# Designing a nanobody against a Staphylococcus aureus azoreductase

The target was the FMN-dependent NADPH-azoreductase of Staphylococcus aureus. The site on it combined a helix bearing charged and greasy side chains, a short strand and neighbouring loops, and was acidic overall.

Target sequence: MKGLIIIGSAQVNSHTSALARYLTEHFKTHDIEAEIFDLAEKPLNQLDFSGTTPSIDEIKQNMKDLKEKAMAADFLILGTPNYHGSYSGILKNALDHLNMDYFKMKPVGLIGNSGGIVSSEPLSHLRVIVRSLLGIAVPTQIATHDSDFAKNEDGSYYLNDSEFQLRARLFVDQIVSFVNNSPYEHLK

Starting nanobody: QVQLVESGGALVQPGGSLRLSCAASGFTISDFNMRWYRQAPGKEREWVAAIITDLGATTYEDSVKGRFTISRDDARNTVYLQMNSLKPEDTAVYYCAARPSQSALGRYSGSGYDHWGQGTQVTVSS

Computed backbone of the complex, before any changes:
Amino acid sequence: MKGLIIIGSAQVNSHTSALARYLTEHFKTHDIEAEIFDLAEKPLNQLDFSGTTPSIDEIKQNMKDLKEKAMAADFLILGTPNYHGSYSGILKNALDHLNMDYFKMKPVGLIGNSGGIVSSEPLSHLRVIVRSLLGIAVPTQIATHDSDFAKNEDGSYYLNDSEFQLRARLFVDQIVSFVNNSPYEHLK
Amino acid sequence: QVQLVESGGALVQPGGSLRLSCAASGFTISDFNMRWYRQAPGKEREWVAAIITDLGATTYEDSVKGRFTISRDDARNTVYLQMNSLKPEDTAVYYCAARPSQSALGRYSGSGYDHWGQGTQVTVSS
């Protein structure tokens, strides 16, 4: 069992990426690899069906890598900051490059972080997209705030609020259960 | 107006028991994760226990597991902390705190993410 976590923050070393790293440790306790694809580190071109956008080899490779990893994943996790009460344009552009073949009948977890007003609205908006891609958005989700994190000595963030340990456990357990008990196994 | 008022703090002997209460007004506790924190003299405020409302679960800091129980009474809009087998190191001001549950985030102001009571003193002295 292998997972892909796609992070749509506009900055490297975001709180959303710290939440993703926290989740990778919980997946390890099940001997599961959950790989992080951070779109701030691996940018994509804006979707262009006309084919007129210039692109460099690194950007082309990022899209190829995303597609390969998303196809191979047994589950996905979508992580977004709260930008204007919704998901990031960066994450939406990545999803617009993908299609139903990458999501169909796969469990999808939703995580997010807010710097201002704490809200689950970005995650509720993502559920509409996941349904359109024929993915299975799991009911348990995680919405954090900047104040739930502290800094390591190297300046990276870590989740510093112990009530999220239980939520993260149940989030991981629910995703694993959906992968193992899919009613659509014959359609994969 | 969100308000949290703690009560039940007292002086007790080691091994004793106390029940703290937190009366909430201005909101319905069924929309909130309800929490207890404590602060000993000269120490930082530390988390003790929580009700994670949308998961229907409780969670505890390791040093209080098996001794403390968090509970709630939705009809009285009140949260409790039952403290058993009290030790001198449990001496602190105990604070009730609330934040919206994950299912209720949008209904409550983000500037009001964490709400605090004024605290109640618990002293465990031999």

All structures and mutation effects described here came from computation, with nothing measured in the lab. Residues are numbered sequentially along each chain, without an antibody numbering scheme.

In the starting model, the nanobody's CDR2 lay along the target helix carrying Glu163, Leu166, Arg167 and Leu170, with framework residue Trp47 against the target's Ser162. CDR3 reached the target's Asp148 and Asp161, the strand at Ala143 and the stretch from Val118 to Ser120. Each variant was built from, and compared with, the best design so far, called the reference.

1. Q102Y/Y113N, both in CDR3, sent computed binding far down. Gln102 had hydrogen-bonded to the backbone of the target's Ala143, while Tyr113 had bonded to Asp148 and rested against Val118 and His145. The variant could not be placed reliably, perhaps because tyrosine was too bulky for the first spot or asparagine too short for the second.

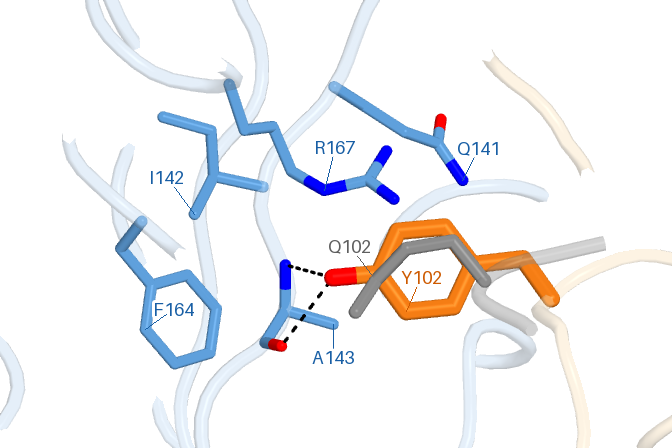
Q102Y beside target residues Gln141 to Ala143, Phe164 and Arg167, with the old side chain gray, the new one orange and the target's residues blue. Only one of the repeated predictions is pictured each time, with dashes for its possible hydrogen bonds; the description keeps to bonds found in a majority of the models.

2. With D54E/L55Q in CDR2, predicted affinity fell sharply. Asp54 had formed a salt bridge with the target's Arg167, and Leu55 had lain against that arginine and Leu170. No dependable binding mode emerged. Glutamate keeps the charge but lengthens its reach, and glutamine makes a greasy contact polar, so either could have hurt.

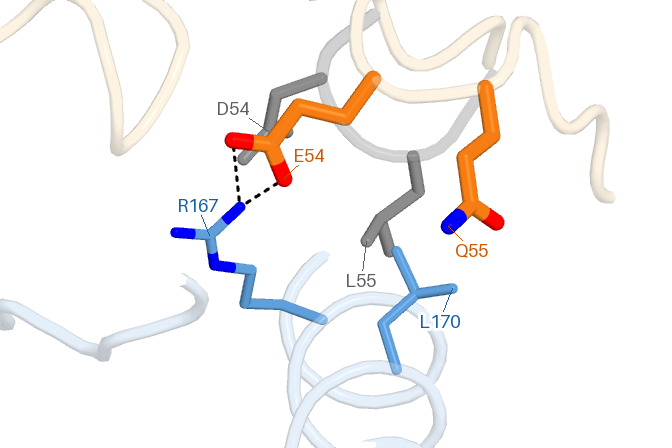
D54E/L55Q with the target's Arg167 and Leu170, the reference overlaid on the variant's pose.

3. The CDR2 pair L55Q/A57L scored far below the reference. It replaced Leu55 again and enlarged Ala57, which had only grazed the target's Leu166, leaving the complex uncertain. The shared loss suggested that leucine suited the helix surface, although L55Q was never tested alone.

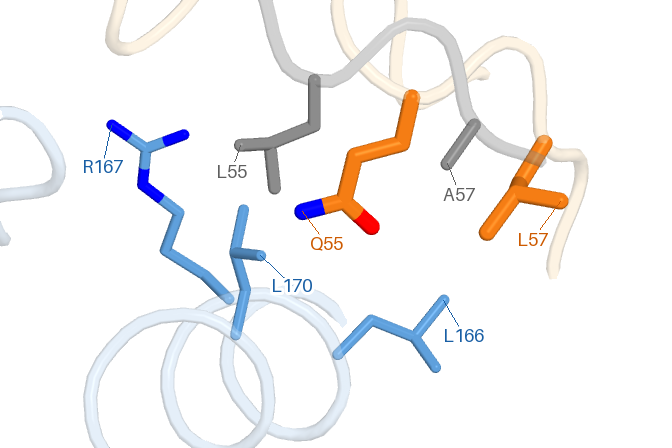
L55Q/A57L near the target's Leu166, Arg167 and Leu170.

4. R35N/G110L, in CDR1 and CDR3, raised predicted affinity and became the reference. Arg35 had merely brushed the target's Glu163, whereas Asn35 hydrogen-bonded to it. Leu110 lightly touched the target's Ile117 and Val118, where glycine had made no lasting contact. Elsewhere, the binder's Trp47, Ala50 and Arg99 gained packing, but Arg99 lost its bridges to Asp161 and Glu163, and Tyr113 its bond to Asp148. Neither mutation could be credited alone for the net gain.

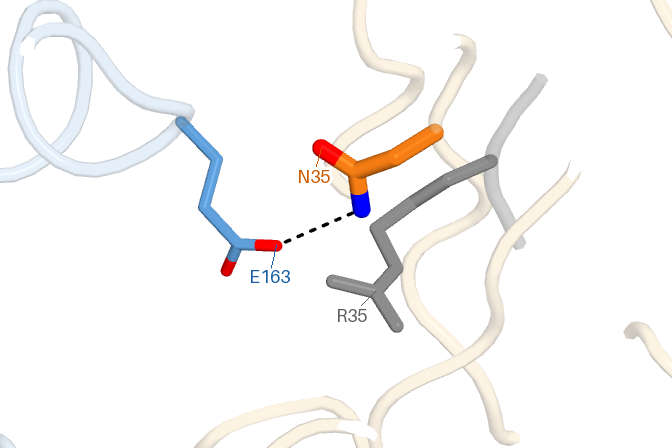
R35N next to the target's Glu163.

5. Computed binding dropped steeply with N33S/N35R in CDR1. Both asparagines had hydrogen-bonded to the target's Glu163, and their replacements gave no trustworthy structure. Arginine is a natural partner for glutamate, but serine may have been too short to stand in for Asn33.

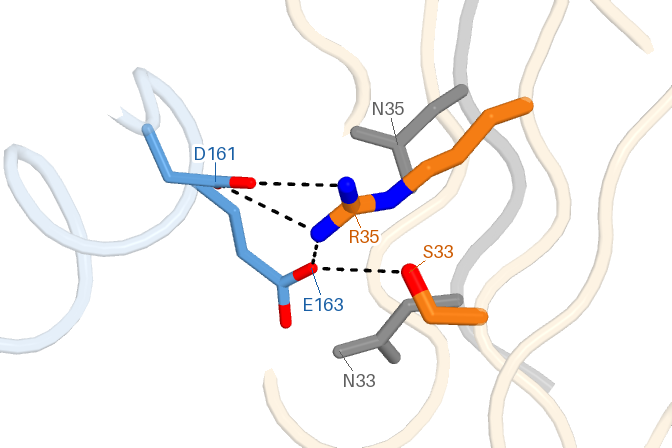
N33S/N35R with the target's Asp161 and Glu163.

6. A57V/G106S, in CDR2 and CDR3, lowered predicted affinity greatly. Ala57 had been just within reach of the target's Leu166, and Gly106 of Ser120. The variant found no settled position, and such faint contacts did not explain so large a loss.

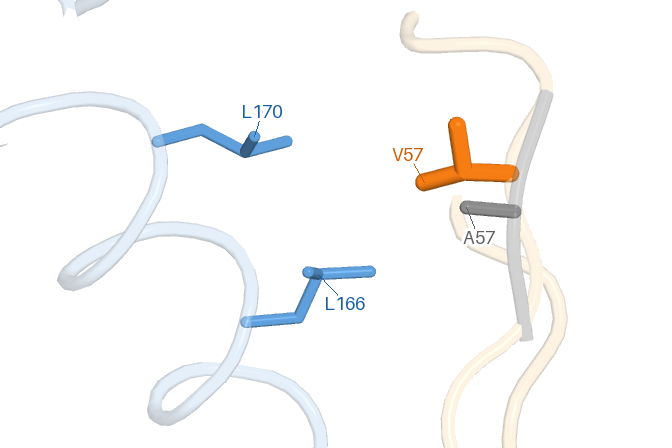
A57V near the target's Leu166 and Leu170.

7. For N35P/T58Y, in CDR1 and CDR2, computed binding went far down. Proline could not donate Asn35's hydrogen bond to the target's Glu163 and may have distorted the nanobody's backbone. Tyrosine added bulk where Thr58 had skimmed the target's Leu166. The new contacts were too uncertain to read.

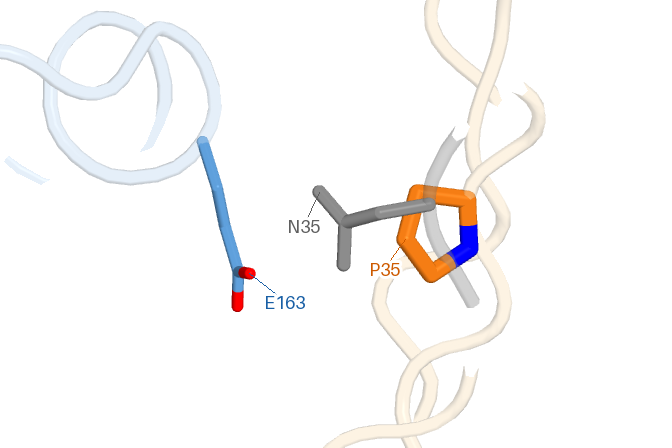
N35P beside the target's Glu163.

8. R99V/Q102F in CDR3 scored far below the reference. Arg99 had paired with the target's Asp148 and leaned on Phe164, while Gln102 had bonded to the Ala143 backbone. Neither hydrophobic side chain could supply those polar links, a plausible reason why no convincing complex formed.

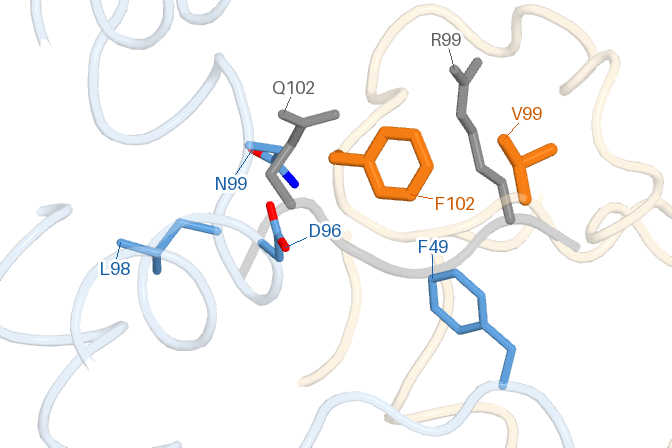
R99V/Q102F with the target's Phe49, Asp96, Leu98 and Asn99, the reference overlaid on the variant's pose.

9. Predicted affinity fell heavily with N33E/A57I, in CDR1 and CDR2. Asn33 had bonded to the target's Glu163, so an acid there probably invited repulsion. Isoleucine may also have crowded the target's Leu166, though the placement was too doubtful to confirm either idea.

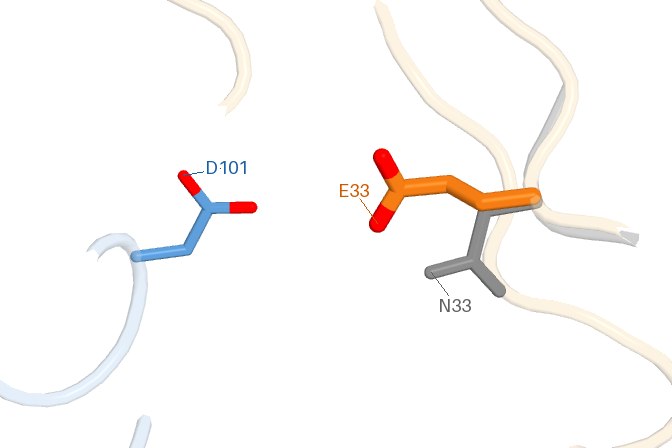
N33E with the target's Asp101, the reference overlaid on the variant's pose.

10. G112T/Y113H in CDR3 left computed binding about level, and was not kept. Neither original residue had a steady target contact in this reference. Thr112 hydrogen-bonded to the backbone of the target's Gly116 and Ile117 and touched Val118, while His113 bonded to His145. These added contacts brought no evident advantage.

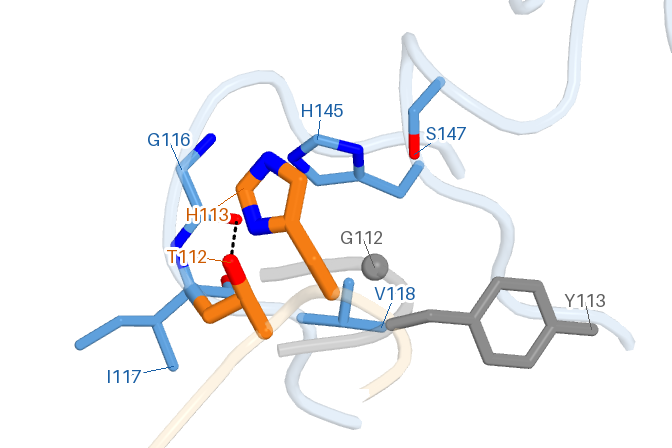
G112T/Y113H with the target's Gly116 to Val118, His145 and Ser147, the reference overlaid on the variant's pose.

11. N35H/Y113K, in CDR1 and CDR3, produced a large fall in predicted affinity. A ring replaced the amide that had bonded to the target's Glu163, and lysine replaced a tyrosine that was then making no stable contact. Without a reliable model the cause stayed unclear, but adding positive charge against an acidic site was not enough.

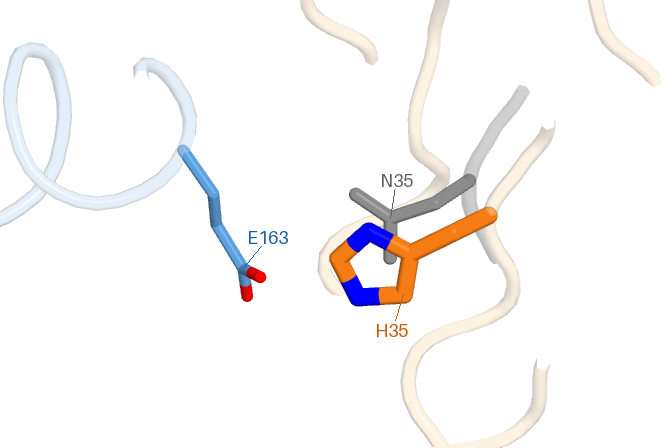
N35H next to the target's Glu163.

12. With Q102W/G106Y in CDR3, computed binding went down sharply. Large aromatics replaced the glutamine at the target's Ala143 and the glycine near Ser120, and the nanobody had no well-defined placement. As with tyrosine and phenylalanine, a ring at position 102 may have been unable to reproduce the backbone bond.

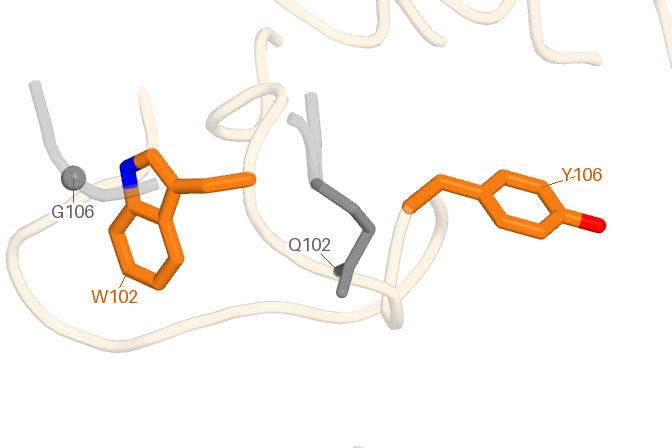
Q102W/G106Y, with the reference overlaid on the variant's pose and no target residues drawn.

13. N35R/G106D, in CDR1 and CDR3, scored above the reference and replaced it, with Leu110 retained. The restored Arg35 exchanged asparagine's hydrogen bond for salt bridges to the target's Asp161 and Glu163. Asp106 hydrogen-bonded to the side chain and backbone of the target's Ser120, which glycine had hardly reached. The binder's Arg99 regained Asp161 and Tyr113 regained Asp148, while the packing gained elsewhere in variant 4 disappeared. Arginine was thus acceptable at position 35, casting more suspicion on N33S in variant 5.

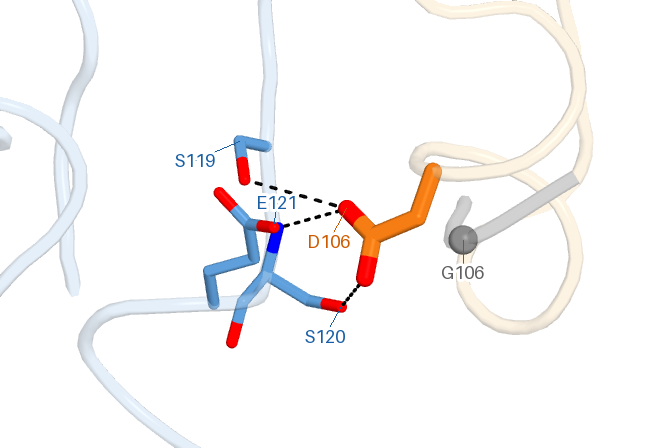
G106D beside the target's Ser119, Ser120 and Glu121.

14. Predicted affinity rose with S109R/S111L in CDR3, and both mutations were carried forward. Ser109 had only grazed the target's Ile117 and Val118, whereas Arg109 lay against Ile117 and formed a salt bridge with Glu121. A long chain with a positive tip suits a greasy patch beside an acid. Position 111 made no steady contact before or after, so Arg109 was the likelier contributor, though it was not tested alone.

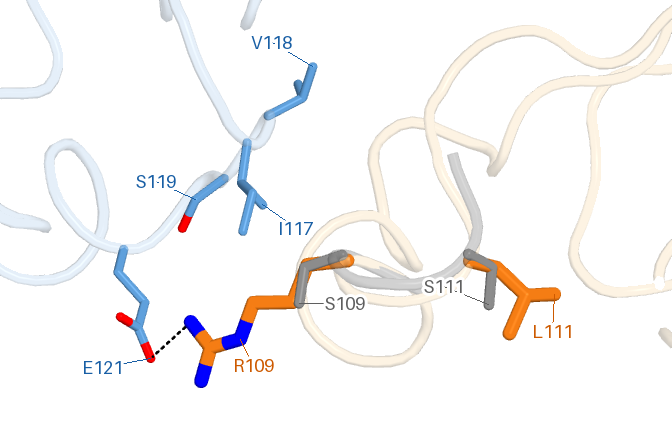
S109R/S111L with the target's Ile117, Val118, Ser119 and Glu121.

15. R99Y/L105W in CDR3 drove computed binding far down. Tyrosine removed the charge that had bridged to the target's Asp148 and Asp161, and tryptophan added bulk where Leu105 had met Val118. Either might explain why the variant lacked a credible pose.

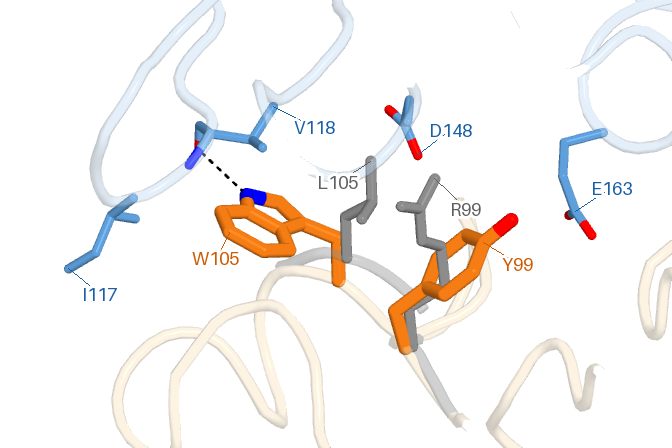
R99Y/L105W with the target's Ile117, Val118, Asp148 and Glu163, the reference overlaid on the variant's pose.

16. D54Q/Y113S, in CDR2 and CDR3, scored far below the reference. Glutamine neutralized the partner of the target's Arg167, and serine lacked the ring that had covered Val118 and His145 and reached Asp148. The predicted arrangement was unreliable, possibly because both loops had lost a hold.

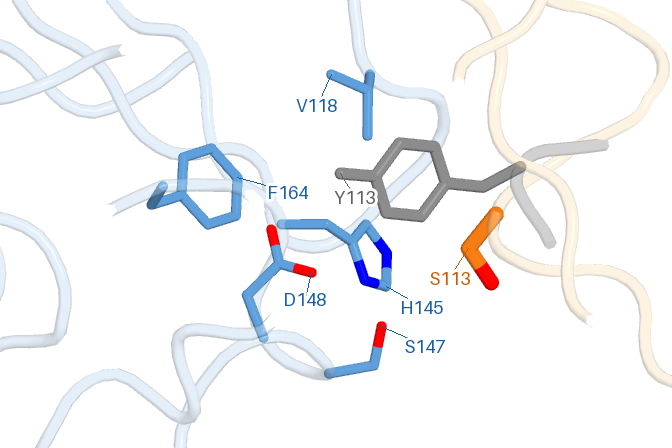
Y113S among the target's Val118, His145, Ser147, Asp148 and Phe164.

17. After Q102F/R109M in CDR3, predicted affinity fell steeply. Phenylalanine could not hydrogen-bond to the target's Ala143, and methionine, although long and greasy, had no charge to offer Glu121. These were likely causes, but no firm structure was available to check them.

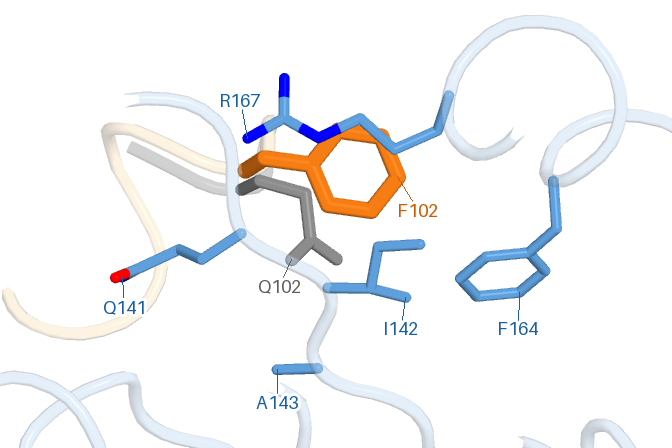
Q102F near the target's Gln141 to Ala143, Phe164 and Arg167.

18. D106Y/L110V in CDR3 brought computed binding down by a wide margin. Here the complex remained interpretable. Tyr106 rested against the target's Glu121 but lacked aspartate's hydrogen bonds to Ser119 and Ser120, and Val110 lost leucine's light touch on Ile117. Farther away, the binder's Asn33 and Thr59 lost packing against Glu163 and Leu166. The new aromatic contact apparently did not repay these losses.

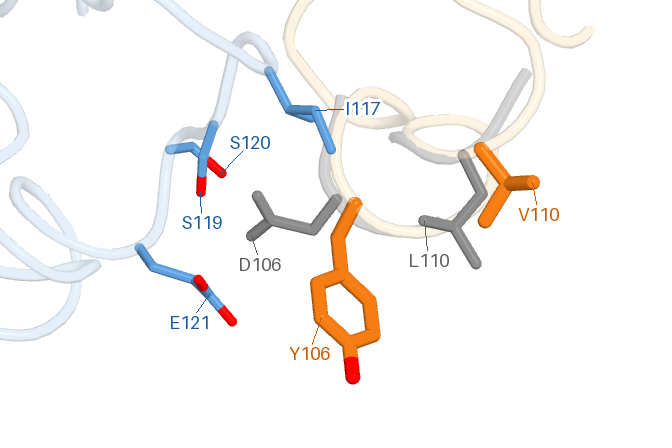
D106Y/L110V with the target's Ile117, Ser119, Ser120 and Glu121.

The best design was variant 14, which differed from the start by G106D/S109R/G110L/S111L, position 35 having returned to arginine. Its predicted affinity was far above that of the starting nanobody, and its interface was modelled with moderate confidence.

Final nanobody: QVQLVESGGALVQPGGSLRLSCAASGFTISDFNMRWYRQAPGKEREWVAAIITDLGATTYEDSVKGRFTISRDDARNTVYLQMNSLKPEDTAVYYCAARPSQSALDRYRLLGYDHWGQGTQVTVSS

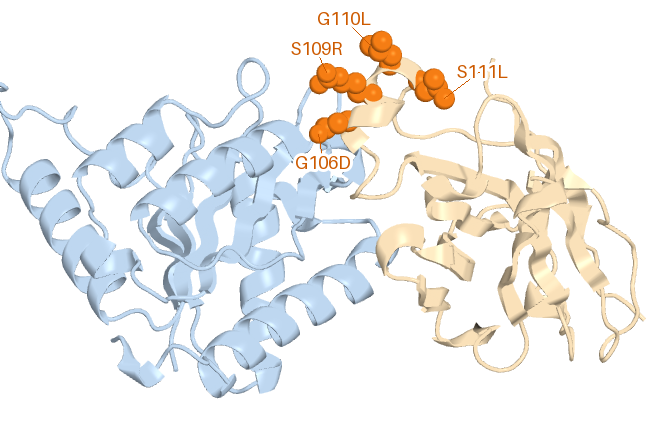
The whole final complex, with the target pale blue, the binder pale orange and side chains that differ from the start as orange spheres.

Because mutations came in pairs, the preferences of single positions remained inferences. Overall, the predictions favored charges matched to particular target residues: binder arginines at 35 for Asp161 and Glu163, at 99 for Asp148 and Asp161, and at 109 for Glu121, plus an aspartate at 54 for Arg167. Asparagine also served at 35. They favored compact hydrogen-bonding groups too, with the binder's Asn33 facing Glu163, Gln102 at the Ala143 backbone, and Asp106 at Ser119 and Ser120. Hydrophobic cover came from the binder's Leu55 on Leu166 and Leu170, Leu105 on Val118, and Tyr113 across Val118 and His145.

The predictions disfavored variants with aromatics at binder positions 102 or 106, uncharged residues at 99, glutamine at 55, larger side chains at 57, or replacements for Asn33 or Asp54. Acids near the target's own acids also warranted caution, and the binder's Asp114 still sat close to Asp148, an untested possible weakness. The best-scoring design kept the original contacts with the helix and strand and added polar partners for the target's Ser119 to Glu121.